# Designing a nanobody against a helix-turn-helix protein

The target is a helix-turn-helix DNA binding domain protein from an unclassified Nyceiraevirus.

Target sequence: MRQLFITDQVRRARHLTVMMHCIIVIRMATAKLLTSTQAGLLIGKSSRTVIRLIEAGEIPVLGKLDGPNGPYVIQETDVVAYIDRAKASA

The site includes the target's helical residues T37, Q38, G40 to I43, R48, I83 and K87, along with loop residues K32 to L34 and G44 to S46. The binder is a 122-residue nanobody (VHH).

Starting sequence: QVQLQESGGGLVQAGGSLRLSCAASGNIFSIYAEGWYRQAPGKEREFVASILSGGDTNYADSVKGRFTISRDNAKNTVYLQMNSLKPEDTAVYYCAVLADTRSRPDELYDYWGQGTQVTVSS

Predicted structure:
């Protein structure tokens, strides 16, 4: 499930309306989207640390799933970019 | 559709060693990362170690030099070798896998084992 503020498909279809435009949905359909827990597995940190990095502006996000109190939605490519930047600074 | 079976926990004296195993089975298409987390009573679950599909490893500072994560691709099993164990390492250890399935490729999910107890006595 890849929709901002729309429930992801893993449970039931929550659609960003088809009206979000086929172009945007098609482009986002090729992106791997992660929660902070899943990003943590890639980075080697707890989800709390990932959330701290997001809120400090170190990792960009697409937004939050299922409203403003929901979990962050993160692109895998942005997580990989963070890992690469962290390696270059070490 | 993905099952993780942890084993290898138990009681050990400080300074001792244990090897945890996590065997993954089911409708797995690609594994992106595997790792271990632990949770002691009254504390939040914390990261221990991970291994990415490309072989890169990560460790929490508290375990560096003592713990080693490794993977046997033929058995779809990840290991955590724990040496020089301390009472502070006492916790339930959870295996985690970030993967997609053959029915939903490119949709990544985190799968978790049920946990295995590690107790380190002084």
């Amino acid at each position: 499930m890849r929709q901002l503020f729309i429930t992801d498909q893993v449970r039931r279809a929550r659609h960003l309306t088809v009206m979000m435009h086929c172009i945007i949905v098609i482009r986002m359909a090729t992106a791997k989207l992660l929660t902070s827990t899943q990003a943590g597995l890639l980075i080697g940190k707890s989800s709390r640390t990932v959330i701290r990095l997001i809120e400090a502006g170190e990792i960009p996000v697409l937004g939050k799933l299922d409203g403003p109190n929901g979990p962050y939605v993160i692109q895998e490519t942005d997580v990989v970019a963070y890992i690469d930047r962290a390696k270059a600074s070490a | 559709q993905v099952q993780l079976q942890e084993s290898g926990g138990g009681l050990v004296q400080a300074g001792g060693s244990l090897r945890l195993s996590c065997a993954a089975s089911g409708n797995i298409f690609s594994i992106y990362a595997e790792g271990w987390y632990r949770q002691a009573p009254g504390k939040e679950r914390e990261f221990v170690a991970s291994i990415l599909s490309g072989g890169d490893t990560n460790y929490a500072d508290s375990v560096k030099g003592r713990f080693t994560i490794s993977r046997d691709n033929a058995k779809n099993t990840v290991y955590l070798q724990m040496n020089s164990l301390k009472p502070e390492d006492t916790a339930v250890y959870y295996c985690a896998v970030l993967a997609d399935t053959r029915s939903r490729p490119d949709e990544l999910y985190d799968y978790w084992g049920q946990g295995t107890q590690v107790t380190v006595s002084s």

Residues are numbered sequentially along each chain, not by an antibody scheme. All structures and binding outcomes here are computed predictions, and none comes from an assay. Each mutant is built on the running best, initially the starting design.

## CDR3 and CDR2 at the target helix

The first mutant is R104L/D106Y, in CDR3. Binder R104 has no steady target contact, while D106 lies against target K32 and forms a salt bridge with it. This variant is predicted to bind less tightly than the running best and is dropped. L104 remains unengaged, and Y106 rests on target T30. Losing the charge pair is a plausible cause, though this mutant cannot separate the two replacements.

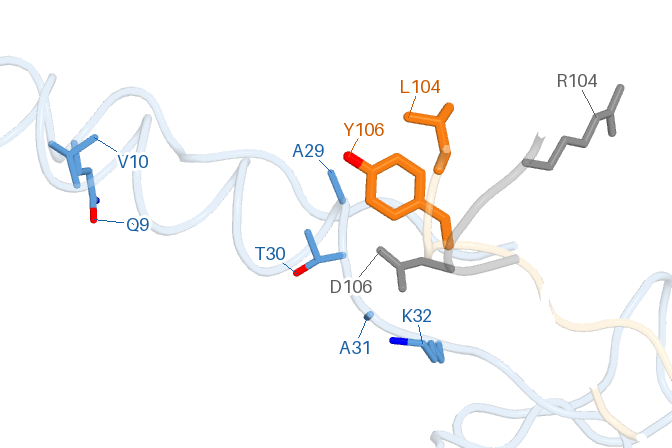
R104L/D106Y near target T30, A31 and K32, with old side chains in gray, new ones in orange and target residues in blue. Only one of the repeated predictions is pictured each time, with dashes for its possible hydrogen bonds; some don't hold up in repeat predictions, and the text doesn't count them.

D110K reverses the charge of a CDR3 aspartate that sits against target Q38 and hydrogen-bonds to it. In the prediction, this renders the binder far less potent at binding. No reliable pose emerges, so the new contacts are unknown. Lysine is longer and cannot accept a hydrogen bond from the glutamine amide, which may explain the loss.

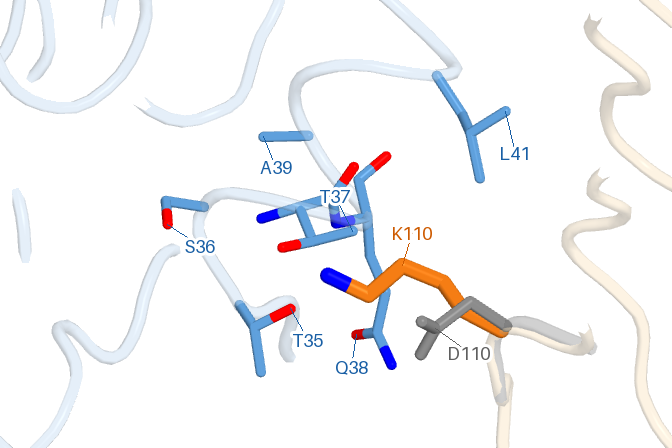
D110K laid onto the earlier design's pose, beside target T37, Q38 and L41.

N58R/D110G replaces a CDR2 asparagine that touches target G44 and removes the CDR3 side chain bonded to target Q38. Relative to the running best, the pair makes the modelled interaction far weaker. The complex cannot be placed with confidence. A missing hydrogen bond, a more flexible CDR3 or the arginine's bulk could each contribute, and the starting design stays.

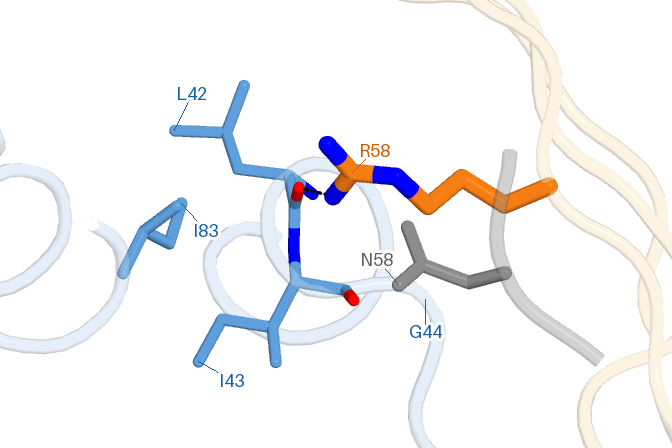
N58R with target L42, I43, G44 and I83.

L52R puts arginine in place of a CDR2 leucine that rests on target L42. The variant is predicted to bind more tightly than the running best and is carried forward. R52 keeps the L42 contact, reaches target I83 and hydrogen-bonds to the backbone of target L42 and I43. Carbonyls at the end of a helix often lack partners, so a long hydrogen-bond donor probably suits this spot. That appears to outweigh the like charge of nearby target K87 and a lost contact between binder A33 and target L41.

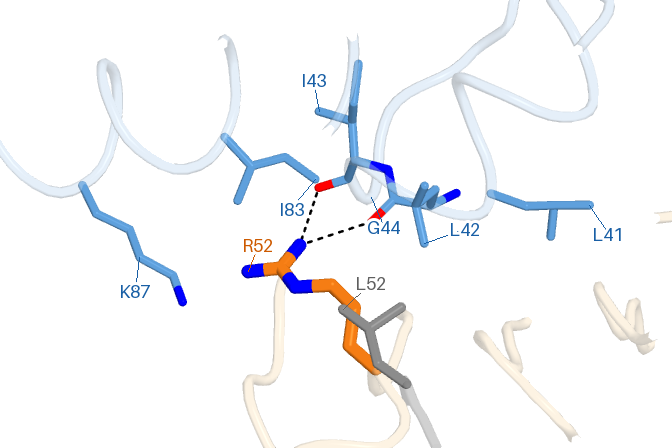
L52R among target L41 to G44, I83 and K87.

D110S shortens the binder's hydrogen-bonding partner for target Q38 and removes its charge. It is expected to leave the binder far less potent at binding, and it yields no dependable pose. Serine can form hydrogen bonds, so polarity alone seems insufficient without the reach or charge of aspartate.

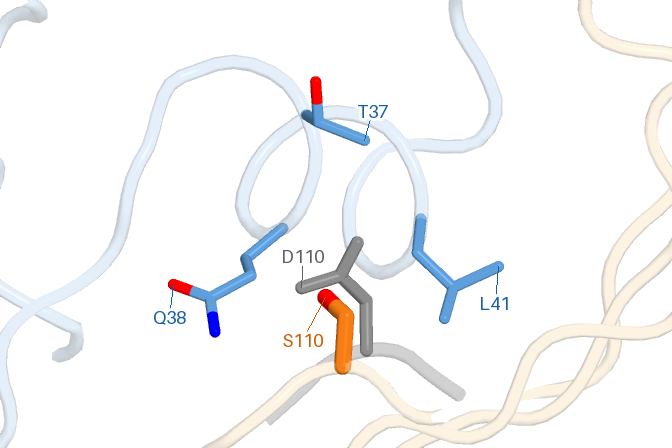
D110S beside target T37, Q38 and L41.

## The K32 loop and the periphery

L108Q changes a CDR3 leucine that nestles against target K32 and L34. Relative to the running best, it makes the computed interaction far weaker. The resulting pose is too uncertain to read. A polar amide is probably a poor match for the nonpolar surface formed by a leucine and the carbon stem of a lysine.

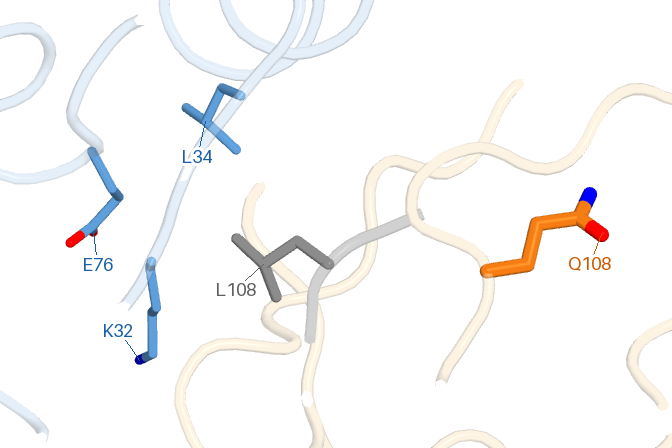
L108Q laid onto the earlier design's pose, with target K32, L34 and E76.

S30R/S103E places charges on two serines, in CDR1 and CDR3 respectively, neither of which touches the target consistently. This variant is predicted to bind more tightly than the running best, and both replacements are kept alongside L52R. E103 makes no steady contact, and R30 only comes near the like charge of target K32. The contacts do not explain the gain, and neither replacement can be credited alone.

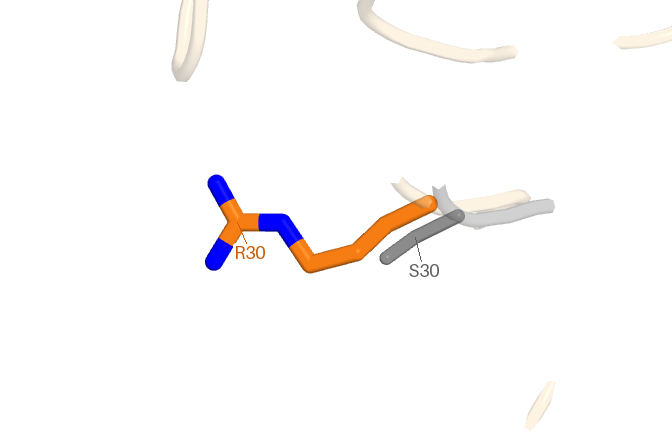
S30R, with no target residue close enough to be drawn.

## The CDR2 and CDR3 flanks

R52A trims away the CDR2 arginine that touches target L42 and I83 and bonds to the backbone of L42 and I43. As modelled, it renders the binder far less potent at binding. A52 has no lasting target contact, binder A33 regains target L41, and binder R30 is no longer near target K32. Alanine is presumably too short to supply either the packing of leucine or the hydrogen bonds of arginine.

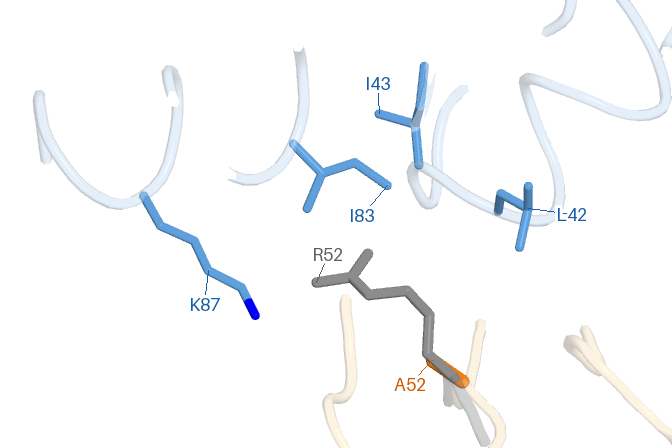
R52A with target L42, I43, I83 and K87.

D56Y puts an aromatic ring where a CDR2 aspartate forms a salt bridge with target K87. Relative to the running best, the predicted interaction becomes far weaker. Y56 only grazes K87, binder R52 loses its packing and backbone bond to target L42, and binder R30 leaves the vicinity of target K32. The aspartate may do two jobs, pairing with the lysine and helping R52 tolerate that positive neighbour.

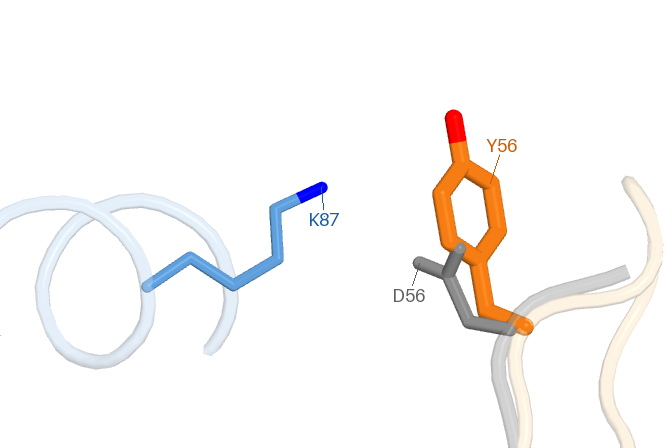
D56Y beside target K87.

L108I swaps the CDR3 leucine lying on target K32 and L34 for its isomer. The variant is computed to bind less tightly than the running best and is not kept. I108 touches the same two residues, so the contacts offer no clear explanation. Branching nearer the backbone may fit less well, although staying nonpolar costs less than glutamine does.

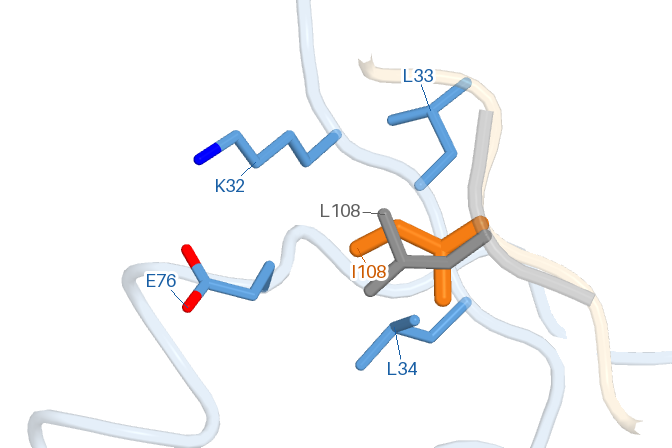
L108I with target K32, L33, L34 and E76.

D56M exchanges the binder's salt-bridge partner for target K87 for a flexible, nonpolar side chain. The replacement is predicted to render the binder far less potent at binding. M56 lies along K87, but binder R52 loses its hydrogen bonds to the target backbone, and binder N58 parts from target G44. Touching the lysine seems a poor substitute for balancing its charge.

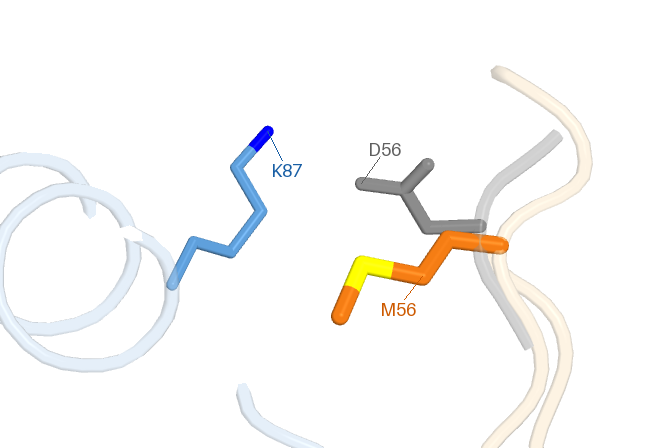
D56M next to target K87.

D106Y, this time alone, replaces the CDR3 aspartate that contacts and salt-bridges target K32. Relative to the running best, it makes the modelled interaction far weaker. Y106 still leans on K32, but without the charge pairing, which is the likely cost. This suggests that D106Y also contributes to the R104L/D106Y result, though the backgrounds differ.

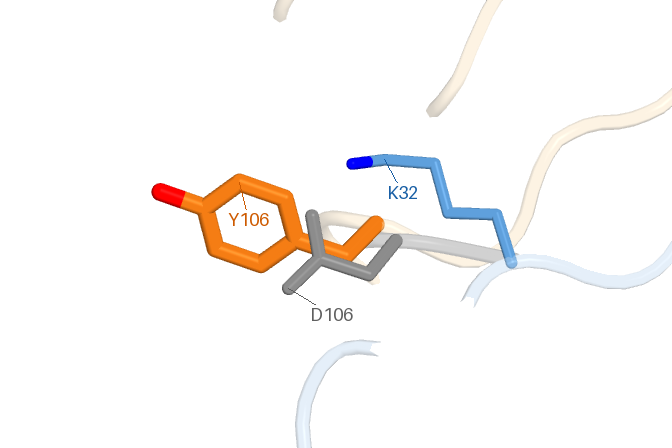
D106Y beside target K32.

## Around the Q38 to I43 helix

R52N/L98A shortens two binder residues: the CDR2 arginine bonded to the backbone of target L42 and I43, and a CDR3 leucine that covers target Q38, L41 and L42. The variant is expected to bind far less tightly than the running best. It gives no trustworthy pose. Asparagine may fall short of the backbone and alanine may leave a hydrophobic gap, but their shares cannot be separated.

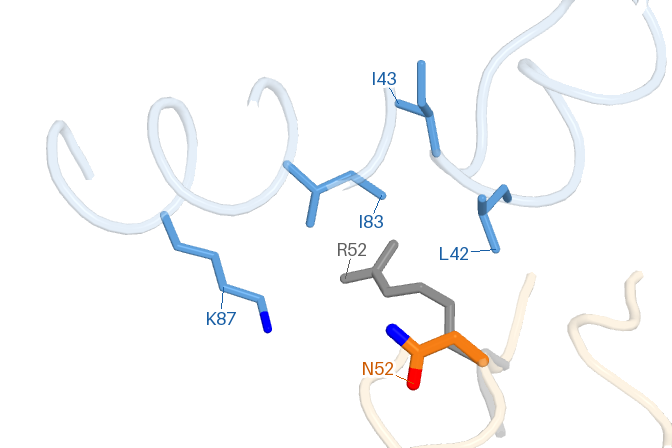
R52N laid onto the earlier design's pose, with target L42, I43, I83 and K87.

D56Q replaces the CDR2 aspartate paired with target K87 with a longer, neutral amide. In the prediction, this leaves the binder far less potent at binding. Q56 merely brushes K87, and binder R30 is no longer close to target K32. With aromatic, nonpolar and polar replacements all faring badly, negative charge is probably what matters here.

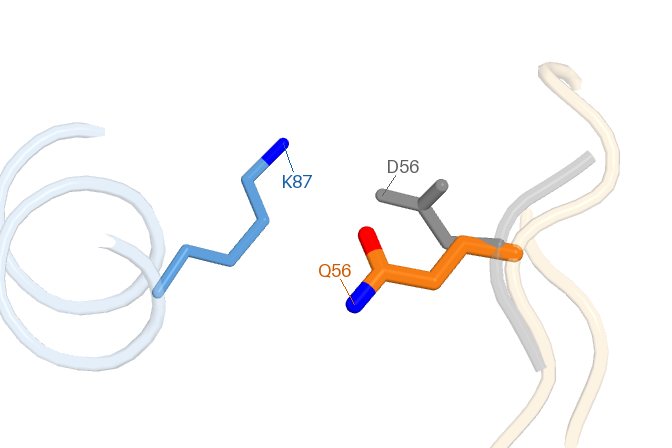
D56Q with target K87.

Y32D/D110Q alters a CDR1 tyrosine that now only skims target K32 and L42, together with the CDR3 aspartate bonded to target Q38. Relative to the running best, the pair makes the computed interaction far weaker. No pose is firm enough to interpret. The result matches those of the other mutants lacking D110, although Y32D may add its own cost.

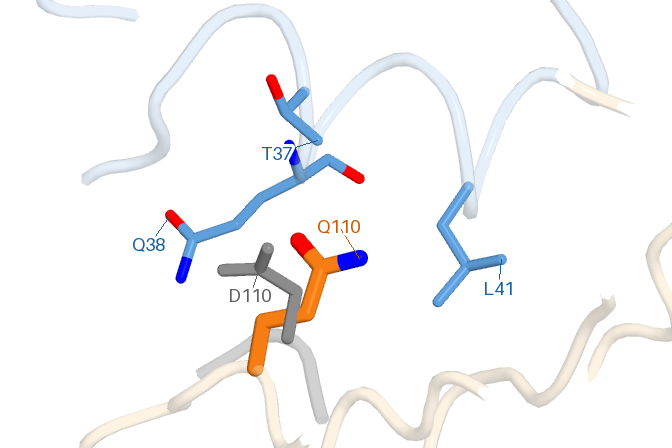
D110Q near target T37, Q38 and L41.

S50N enlarges a CDR2 serine that makes only glancing contact with target L41 and G44. The variant is predicted to bind more tightly than the running best and takes its place. N50 hydrogen-bonds to the backbone of target L41 and L42 and settles against target G44, which binder N58 gives up. The amide probably reaches helix-end carbonyls that serine is too short to engage.

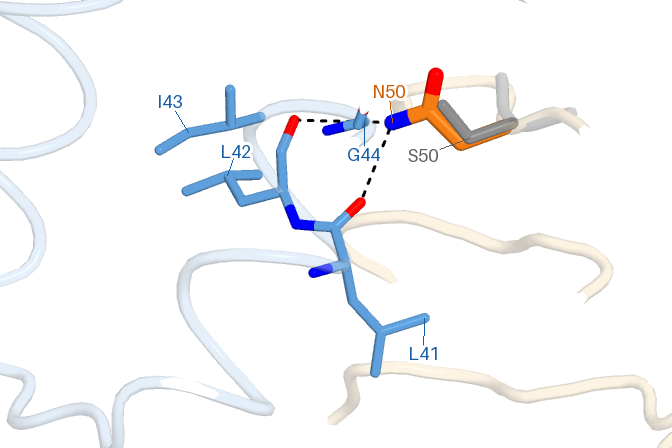
S50N with target L41, L42, I43 and G44.

## The whole interface

The overall best design carries S30R/S50N/L52R/S103E. It is predicted to bind far better than the starting design, and its interface is modelled with confidence.

Final sequence: QVQLQESGGGLVQAGGSLRLSCAASGNIFRIYAEGWYRQAPGKEREFVANIRSGGDTNYADSVKGRFTISRDNAKNTVYLQMNSLKPEDTAVYYCAVLADTRERPDELYDYWGQGTQVTVSS

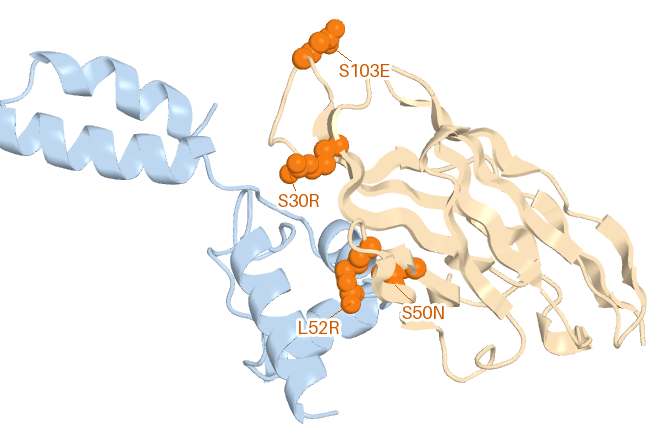
The final complex, with the target in pale blue, the binder in pale orange and the S30R/S50N/L52R/S103E side chains as orange spheres.

The predictions favor a CDR2 that donates hydrogen bonds to the backbone of target L41 to I43, through asparagine at binder position 50 and arginine at 52. They also favor aspartate at three binder positions: 56 facing target K87, 110 facing target Q38, and 106 facing target K32, although the final model shows that last pair touching without a salt bridge.

For nonpolar packing, leucine is preferred at binder position 108, against target K32 and L34. Binder L98 covers the helix face but is never tested alone. In the binder's framework, Y37 meets target L41 and K45, F47 meets target G44 and K45, and E44 pairs with target R48; all three are untested. S30R/S103E is favored as a pair, for no evident structural reason.

The predictions argue against removing any of the three aspartates, shortening binder R52, or putting a polar or β-branched side chain at binder position 108.